# Reading a nanobody interface on PqqD

The target is coenzyme PQQ synthesis protein D (PqqD) from Hazenella coriacea, and the binder is a nanobody. Every structure and outcome here comes from computational prediction rather than measurement.

Target sequence: MVFSKKKSKQNIFDMIPVLKSEYILQPLPQAPEKLKILLPRKNWIEKLSIRFLKQPKYRTVHLDSLGSFVLKNCEGRYTVAELGEEIKKNFSGDAEPIFPRLIKFLEIVEANGWIYWIERSE

Starting nanobody: QVQLQESGGGLVQAGGSLRLSCAASGNIDDFNWVGWYRQAPGKEREFVAAILRNGRTNYADSVKGRFTISRDNAKNTVYLQMNSLKPEDTAVYYCASNQGIYWGQGTQVTVSS

Predicted structure:
Amino acid sequence: MVFSKKKSKQNIFDMIPVLKSEYILQPLPQAPEKLKILLPRKNWIEKLSIRFLKQPKYRTVHLDSLGSFVLKNCEGRYTVAELGEEIKKNFSGDAEPIFPRLIKFLEIVEANGWIYWIERSE
Amino acid sequence: QVQLQESGGGLVQAGGSLRLSCAASGNIDDFNWVGWYRQAPGKEREFVAAILRNGRTNYADSVKGRFTISRDNAKNTVYLQMNSLKPEDTAVYYCASNQGIYWGQGTQVTVSS
Repeated sequence: MVFSKKKSKQNIFDMIPVLKSEYILQPLPQAPEKLKILLPRKNWIEKLSIRFLKQPKYRTVHLDSLGSFVLKNCEGRYTVAELGEEIKKNFSGDAEPIFPRLIKFLEIVEANGWIYWIERSE
Repeated sequence: QVQLQESGGGLVQAGGSLRLSCAASGNIDDFNWVGWYRQAPGKEREFVAAILRNGRTNYADSVKGRFTISRDNAKNTVYLQMNSLKPEDTAVYYCASNQGIYWGQGTQVTVSS
């Protein structure tokens, strides 16, 4: 886990967050800048609900505009530092303070198991 | 925005092979993460395989060892080589970019027993 200890936080800005492939993003029909994320049902209780209660394979969670922007850009292109700069370009002051909010969001989605981390290949 | 076009689907006997292609046009900045998904009749769409522009891949457990995803960045095309096909691989296969923000129209793969 990248967010495990204080001395690893200096490396976070050079790490690239990637949304795990089993999680699907979809635009909302009436607010295309906002996304929902489809979360697969994974644990044995959830798998029983699919089989016996006919529940959908996915649950949905709606994201606000900032969360939507961050997750759609968690596709392997941007480091955390670069994501912060993209937020600055696209959210005229409304996302301030940028890096504390970005880091907090990434902590939450990592704790939920939504993302993994890669390093730039070089 | 990026446009995605799949090709290469068809009918094949169990144990056979097919190669799917996903060609991108338009805004290719949205073609860094590319994935294949499939949907069988009456079932929800499921993840098959994904590849990043840097070549990093990952696969669903059900296809590991049988399917290989690759890309040709000069042609803006991603491929799915499907070997040792089984009847349960029968589905419409979709190319997607950015984790499902952009989708192709799908290509049918039918594996006869």

Numbering runs sequentially along each chain, without an antibody scheme. At the start, the binder's CDR3 lies along a target strand: Gln99 pairs its backbone with the target's Leu25, and Ile101 rests against Leu25 and Leu35. From CDR1, Asp29, Asn32 and Trp33 meet the target's Arg77, Glu75 and Ser21. From CDR2, Arg56 leans on the target's Tyr116 and Ile118, while Asn58 hydrogen bonds to Ser21. The framework also reaches the target's Ser21, Ile24, Lys57 and Tyr58.

Each trial makes one substitution in the current lead, the best design so far, and is judged against it.

## CDR3 at the target's leucines

Problem: In what direction, if any, would isoleucine 101 to tyrosine move predicted binding?

Solution: Sharply downward. The binder's Ile101 sits against the target's Leu25 and Leu35, but with tyrosine there the complex has no reliable pose. A broad, hydroxyl-tipped ring may fit poorly where a compact, branched hydrocarbon nestles. The starting design stays.

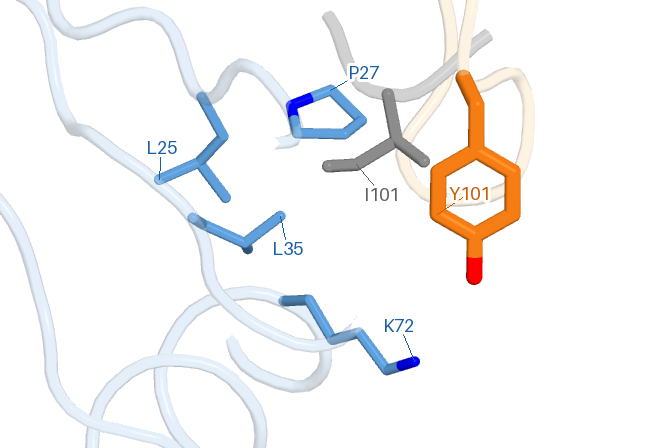
Isoleucine 101 to tyrosine, overlaid on the earlier pose, with the old side chain gray, the new one orange and the target's Leu25, Pro27, Leu35 and Lys72 blue. Only one of the repeated predictions is pictured each time, with dashes for its possible hydrogen bonds; only those that persist from model to model count as bonds in the text.

Problem: With isoleucine 101 to serine, would you predict a stronger or weaker binder?

Solution: Much weaker, again without a dependable pose. Serine is small and polar, so it probably leaves the two target leucines uncovered. Taken with tyrosine, this suggests that both shape and hydrophobicity matter. Ile101 remains.

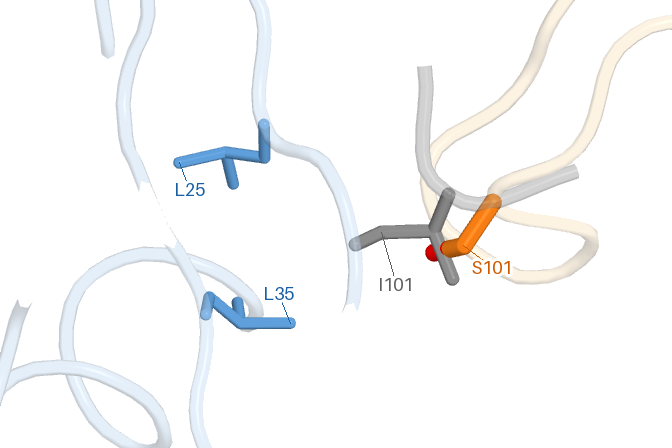
Isoleucine 101 to serine, overlaid on the earlier pose beside the target's Leu25 and Leu35.

## The loops bearing Ser21 and Glu75

Problem: Does asparagine 58 to aspartate make this a weaker binder in the model?

Solution: No, a stronger one. The binder's Asp58 keeps the hydrogen bond to the target's Ser21 and now also fits snugly against it. A carboxylate is a good acceptor for a serine hydroxyl, which may outweigh the like charge of the target's nearby Glu22. Asp58 joins the current lead.

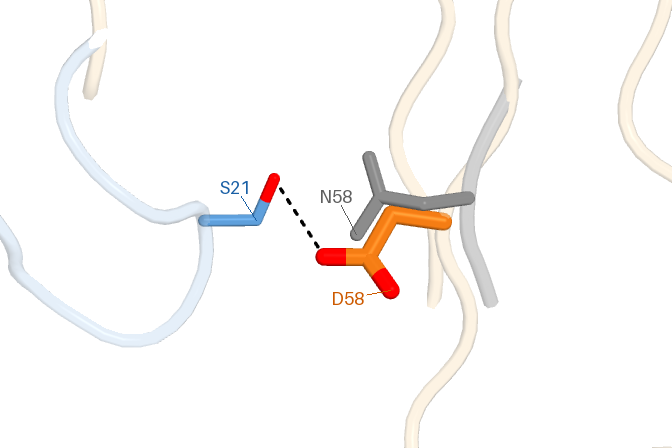
Asparagine 58 to aspartate, with the target's Ser21.

Problem: What is the expected binding outcome of asparagine 32 to lysine?

Solution: Probably greatly diminished binding. The binder's Asn32 hydrogen bonds to the backbone of the target's Glu75, whereas the lysine variant cannot be placed with confidence. Glu75 might seem to invite a positive charge, but the target's Arg77 is also close and may repel it. Asn32 is kept.

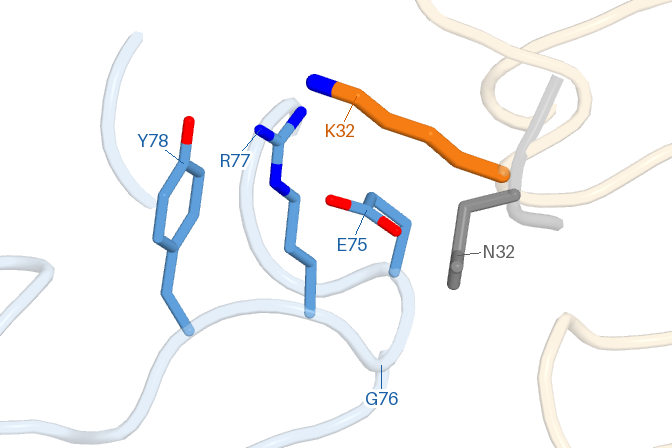
Asparagine 32 to lysine, with the target's Glu75, Gly76, Arg77 and Tyr78.

Problem: Is tryptophan 33 to tyrosine predicted to be favourable for binding?

Solution: It is neutral. Like the binder's Trp33, tyrosine lies against the target's Ser21 and Glu75. It adds hydrogen bonds to Ser21's side chain and backbone, and both it and the binder's Leu52 now touch the target's Val18. These gains may merely offset the loss of the larger ring. Trp33 stays.

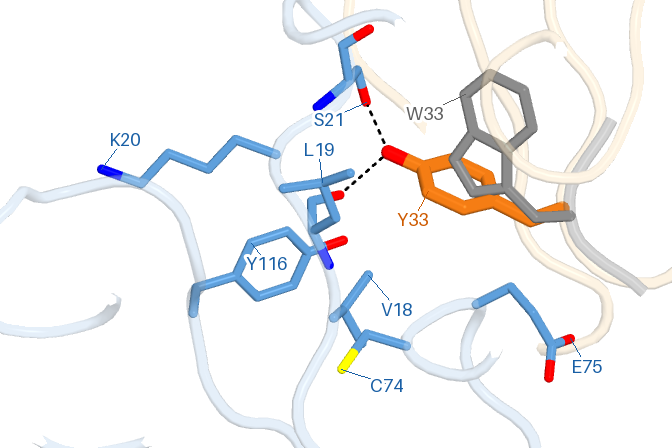
Tryptophan 33 to tyrosine, with target residues including Val18, Ser21 and Glu75.

Problem: Which way, if at all, does aspartate 29 to methionine shift modelled binding?

Solution: Far downward, with no trustworthy pose. The binder's Asp29 hydrogen bonds through its backbone to the target's Arg77. Methionine has the same backbone, so the likelier loss is the negative charge beside that arginine. Asp29 is retained.

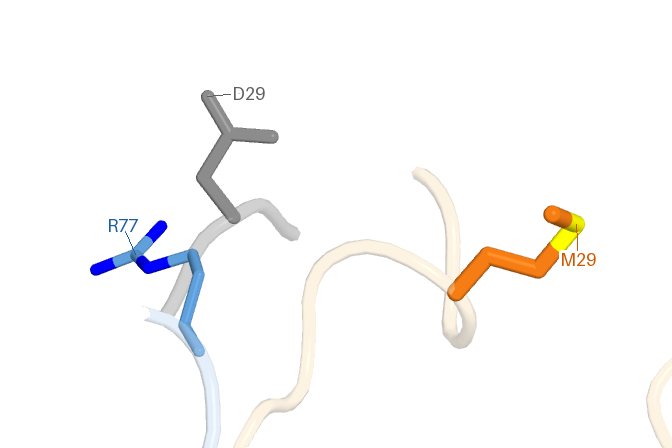
Aspartate 29 to methionine, overlaid on the earlier pose near the target's Arg77.

## The target's helix and the neighbouring rim

Problem: After asparagine 98 to arginine, would you expect a stronger or weaker binder?

Solution: Stronger, by prediction. The binder's Asn98 simply rests on the target's Glu75. Arginine reaches a target helix, hydrogen bonding to the backbone of Lys72 and to Asn73, while the binder's Tyr37 regains a bond to the backbone of Ser21. Arginine's length and several donors plausibly compensate for approaching the target's positive Arg77. Arg98 enters the current lead.

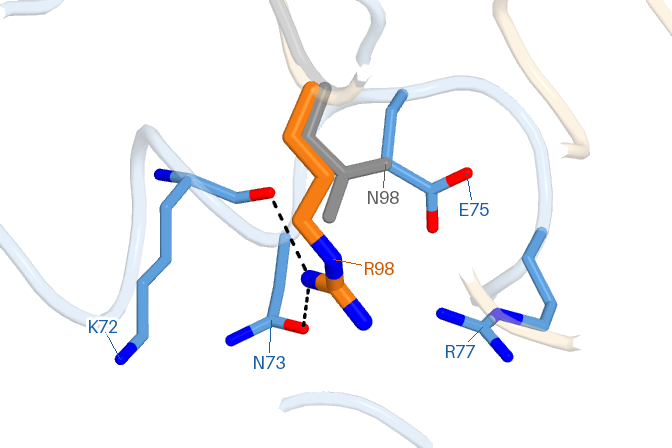
Asparagine 98 to arginine, with the target's Lys72, Asn73, Glu75 and Arg77.

Problem: Would arginine 53 to tryptophan weaken predicted binding?

Solution: Yes, it gives a weaker binder. Arg53, in the binder's CDR2, has no lasting contact with the target, while tryptophan settles against the target's Gly76 and hydrogen bonds to its backbone. The new contacts do not explain the decline. Arg53 stays.

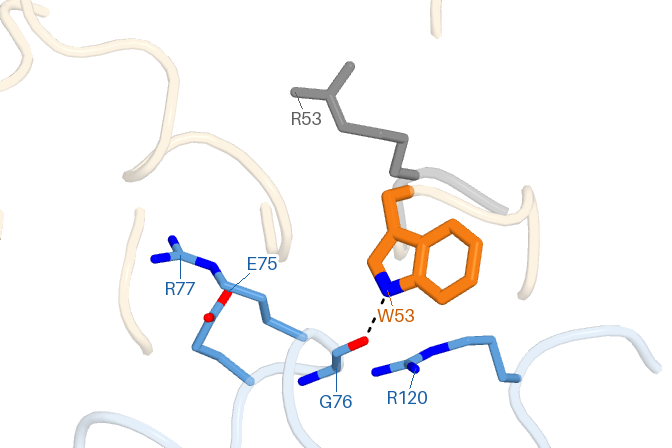
Arginine 53 to tryptophan, with the target's Glu75, Gly76, Arg77 and Arg120.

Problem: What should we expect for binding from aspartate 30 to phenylalanine?

Solution: Probably diminished binding. Either side chain only grazes the target's Arg77, but contacts shift elsewhere. The binder's Tyr37 and Arg45 lose hydrogen bonds to the target's Ser21 and Tyr58. Its Arg56 trades contact with Ile118 for a bond to Tyr116, and its Arg98 gains a hold on Leu19. Removing a negative charge near Arg77, or unsettling CDR1, may be responsible. Asp30 remains.

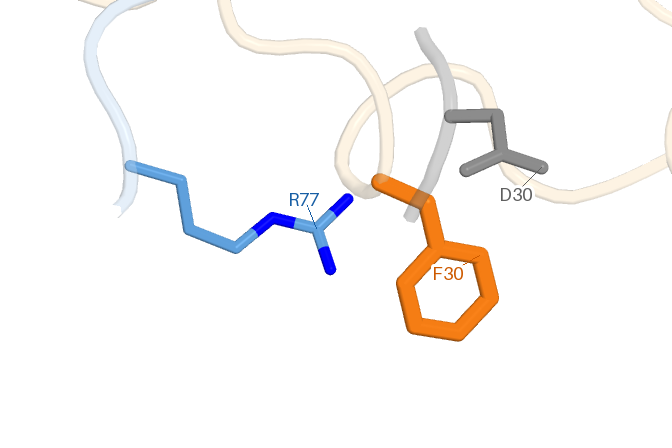
Aspartate 30 to phenylalanine near the target's Arg77, with the old binder overlaid on the new pose.

Problem: With Asp58 and Arg98 in place, is isoleucine 101 to serine favourable in the model?

Solution: No, it is unfavourable. The binder's Ile101 now covers the target's Leu25, Leu35 and Lys72, whereas serine just brushes Pro27. The binder's Arg98 moves from Asn73 toward Leu19 and Glu75, and Gln99 loses its bond to Leu19's backbone. Isoleucine thus seems to steady its CDR3 neighbours as well, and it is kept.

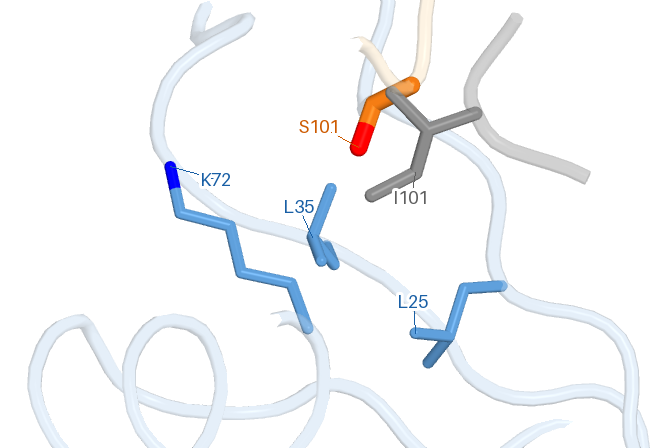
Isoleucine 101 to serine, with the target's Leu25, Leu35 and Lys72.

## Where CDR1 and CDR2 meet the target

Problem: In what direction, if any, would arginine 56 to lysine move computed binding?

Solution: It stays about where it is. The binder's Arg56 leans on the target's Tyr116 and Ile118, and lysine keeps only Ile118. Either long, positive side chain apparently serves, suggesting that the Tyr116 contact adds little. The current lead keeps Arg56.

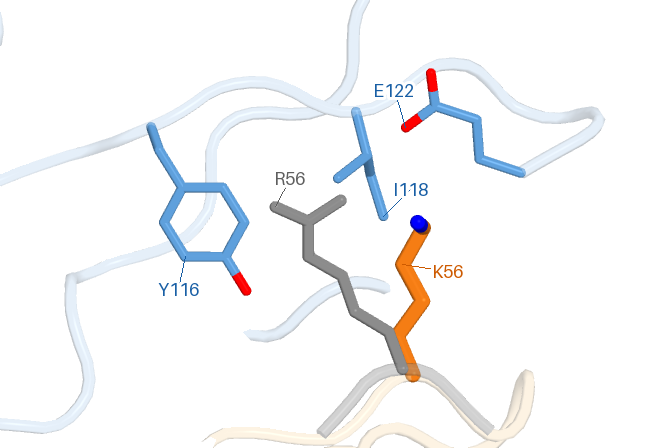
Arginine 56 to lysine, with the target's Tyr116, Ile118 and Glu122.

Problem: Would aspartate 29 to glutamate give a stronger or weaker predicted binder?

Solution: Neither; it is comparable. In place of the backbone hydrogen bond to the target's Arg77, glutamate lies along that arginine and forms a salt bridge. Set beside methionine, this suggests that the charge matters more than the exact geometry. Asp29 stays.

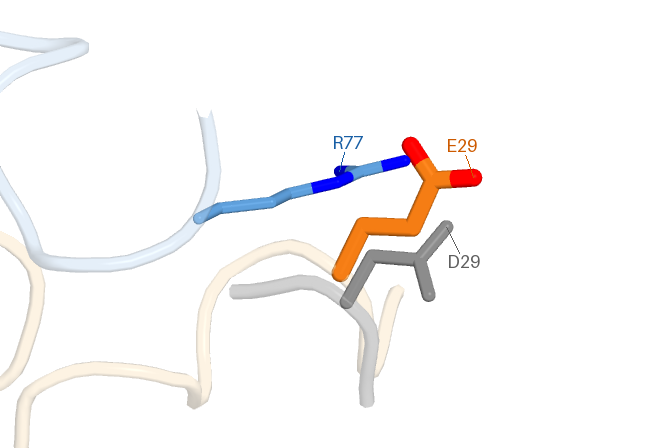
Aspartate 29 to glutamate, with the target's Arg77.

Problem: Is aspartate 58 to leucine expected to make a weaker binder?

Solution: Yes, a far weaker one, with no credible pose in the model. Leucine removes the like charge near the target's Glu22, but its side chain cannot hydrogen bond to Ser21 as asparagine and aspartate both do. That polar partnership appears to matter more. Asp58 remains.

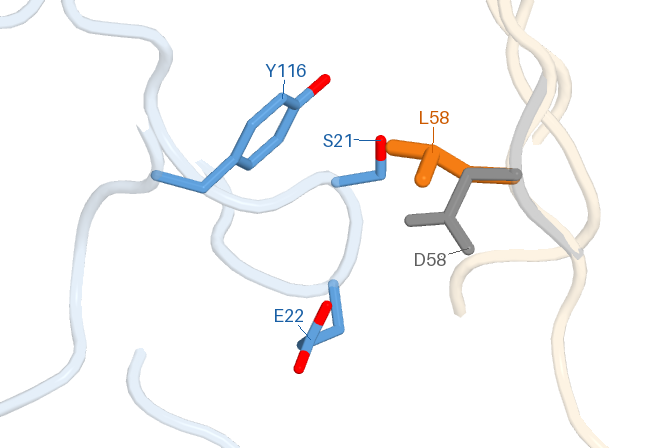
Aspartate 58 to leucine, overlaid on the earlier pose with the target's Ser21, Glu22 and Tyr116.

Problem: What binding outcome is expected from asparagine 32 to phenylalanine?

Solution: Probably unchanged binding. The ring gives up the hydrogen bond to the backbone of the target's Glu75 and lies against Glu75 and Arg77. Elsewhere, the binder's Leu52, Arg56 and Arg98 gain contacts, while its Tyr37 and Glu44 lose some. Asparagine's bond looks replaceable, which points to charge as lysine's difficulty. Asn32 stays.

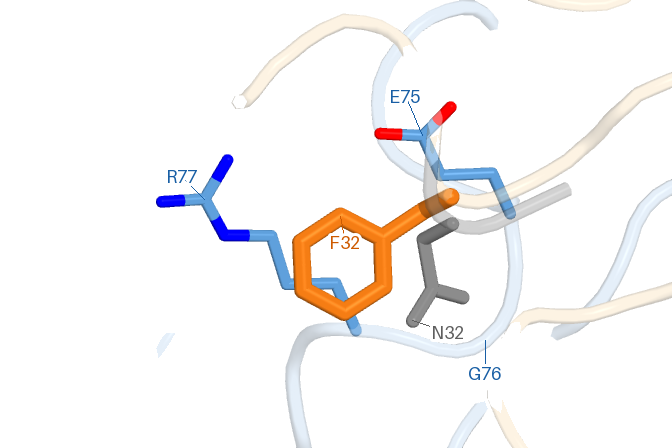
Asparagine 32 to phenylalanine, with the target's Glu75, Gly76 and Arg77.

## CDR3 and CDR1 around Glu75

Problem: Is glutamine 99 to histidine a favourable change for predicted binding?

Solution: Yes, favourable. Histidine preserves glutamine's backbone pairing with the target's Leu25, its bond to Leu19's backbone and its contact with both leucines, and it also reaches Glu75. The flat ring may fill this space better, enough to outweigh the binder's Asp29 losing its backbone bond to Arg77 and its Glu44 and Arg45 letting go of Tyr58. His99 joins the current lead.

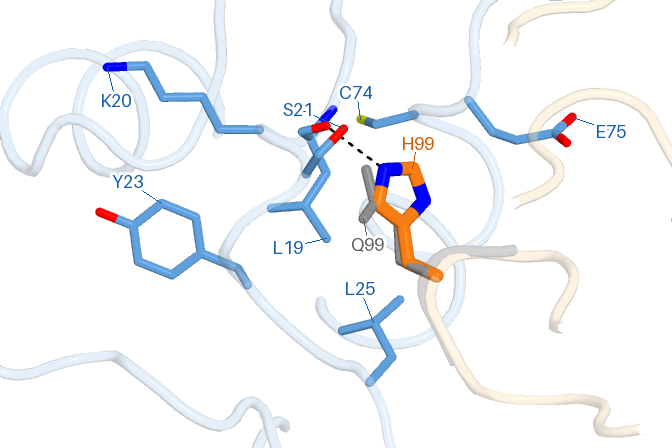
Glutamine 99 to histidine, with target residues including Leu19, Leu25 and Glu75.

Problem: Which way, if at all, would asparagine 32 to tyrosine move predicted binding?

Solution: It holds roughly level. The binder's Asn32 now hydrogen bonds to the target's Glu75 and touches both Glu75 and Arg77. Tyrosine keeps both contacts without the bond, its broader surface perhaps making up the difference. Asn32 is retained.

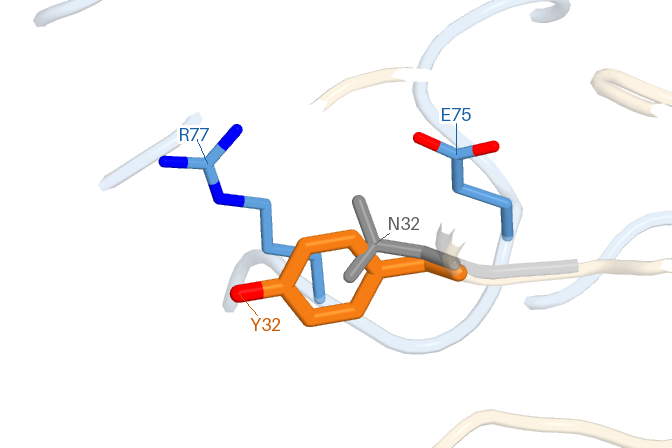
Asparagine 32 to tyrosine, with the target's Glu75 and Arg77.

Problem: With His99 present, would you predict asparagine 32 to phenylalanine to be stronger or weaker?

Solution: Neither; it is much as before. Phenylalanine likewise drops the hydrogen bond and rests on the target's Glu75 and Arg77. Since both rings fare alike, tyrosine's hydroxyl seems to contribute little. Asn32 stays.

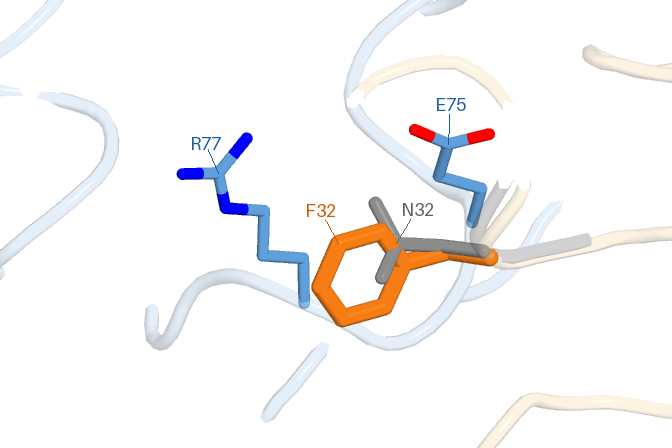
Asparagine 32 to phenylalanine, with the target's Glu75 and Arg77.

## The interface as a whole

The best design carries asparagine 58 to aspartate, asparagine 98 to arginine and glutamine 99 to histidine. It is predicted to bind far better than the start, with a confidently modelled interface in which the binder's Asp29 and Arg98 form salt bridges with the target's Arg77 and Glu75, respectively.

Its sequence: QVQLQESGGGLVQAGGSLRLSCAASGNIDDFNWVGWYRQAPGKEREFVAAILRNGRTDYADSVKGRFTISRDNAKNTVYLQMNSLKPEDTAVYYCASRHGIYWGQGTQVTVSS

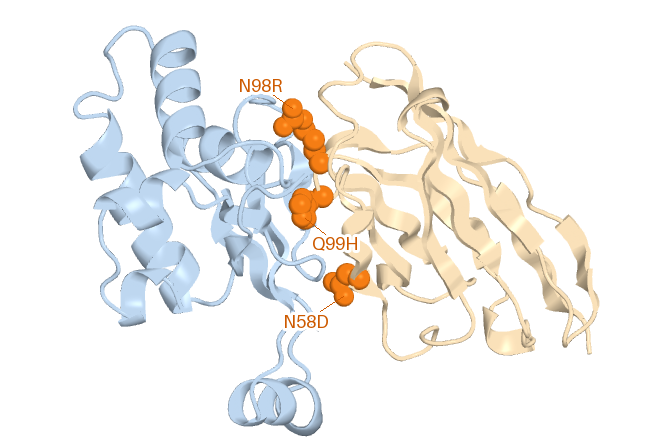
The whole final complex, with the target pale blue, the binder pale orange and side chains that differ from the start as orange spheres.

What does this target want? In CDR3, the predictions favor a branched hydrophobic residue at 101 against the target's Leu25 and Leu35, histidine at 99 between Leu19, Leu25 and Glu75, and arginine at 98 reaching Lys72 and Asn73. They favor a hydrogen-bond acceptor at binder position 58 for the target's Ser21, preferably aspartate, and an acidic residue at 29 facing Arg77. There is more freedom at binder position 32 (asparagine or an uncharged ring), 33 (tryptophan or tyrosine) and 56 (arginine or lysine).

The predictions argue against serine or tyrosine at 101, leucine at 58, methionine at 29, lysine at 32, and bulky aromatics at the peripheral positions 30 and 53. Matching the local shape and polarity appears to count for more than simply adding contacts.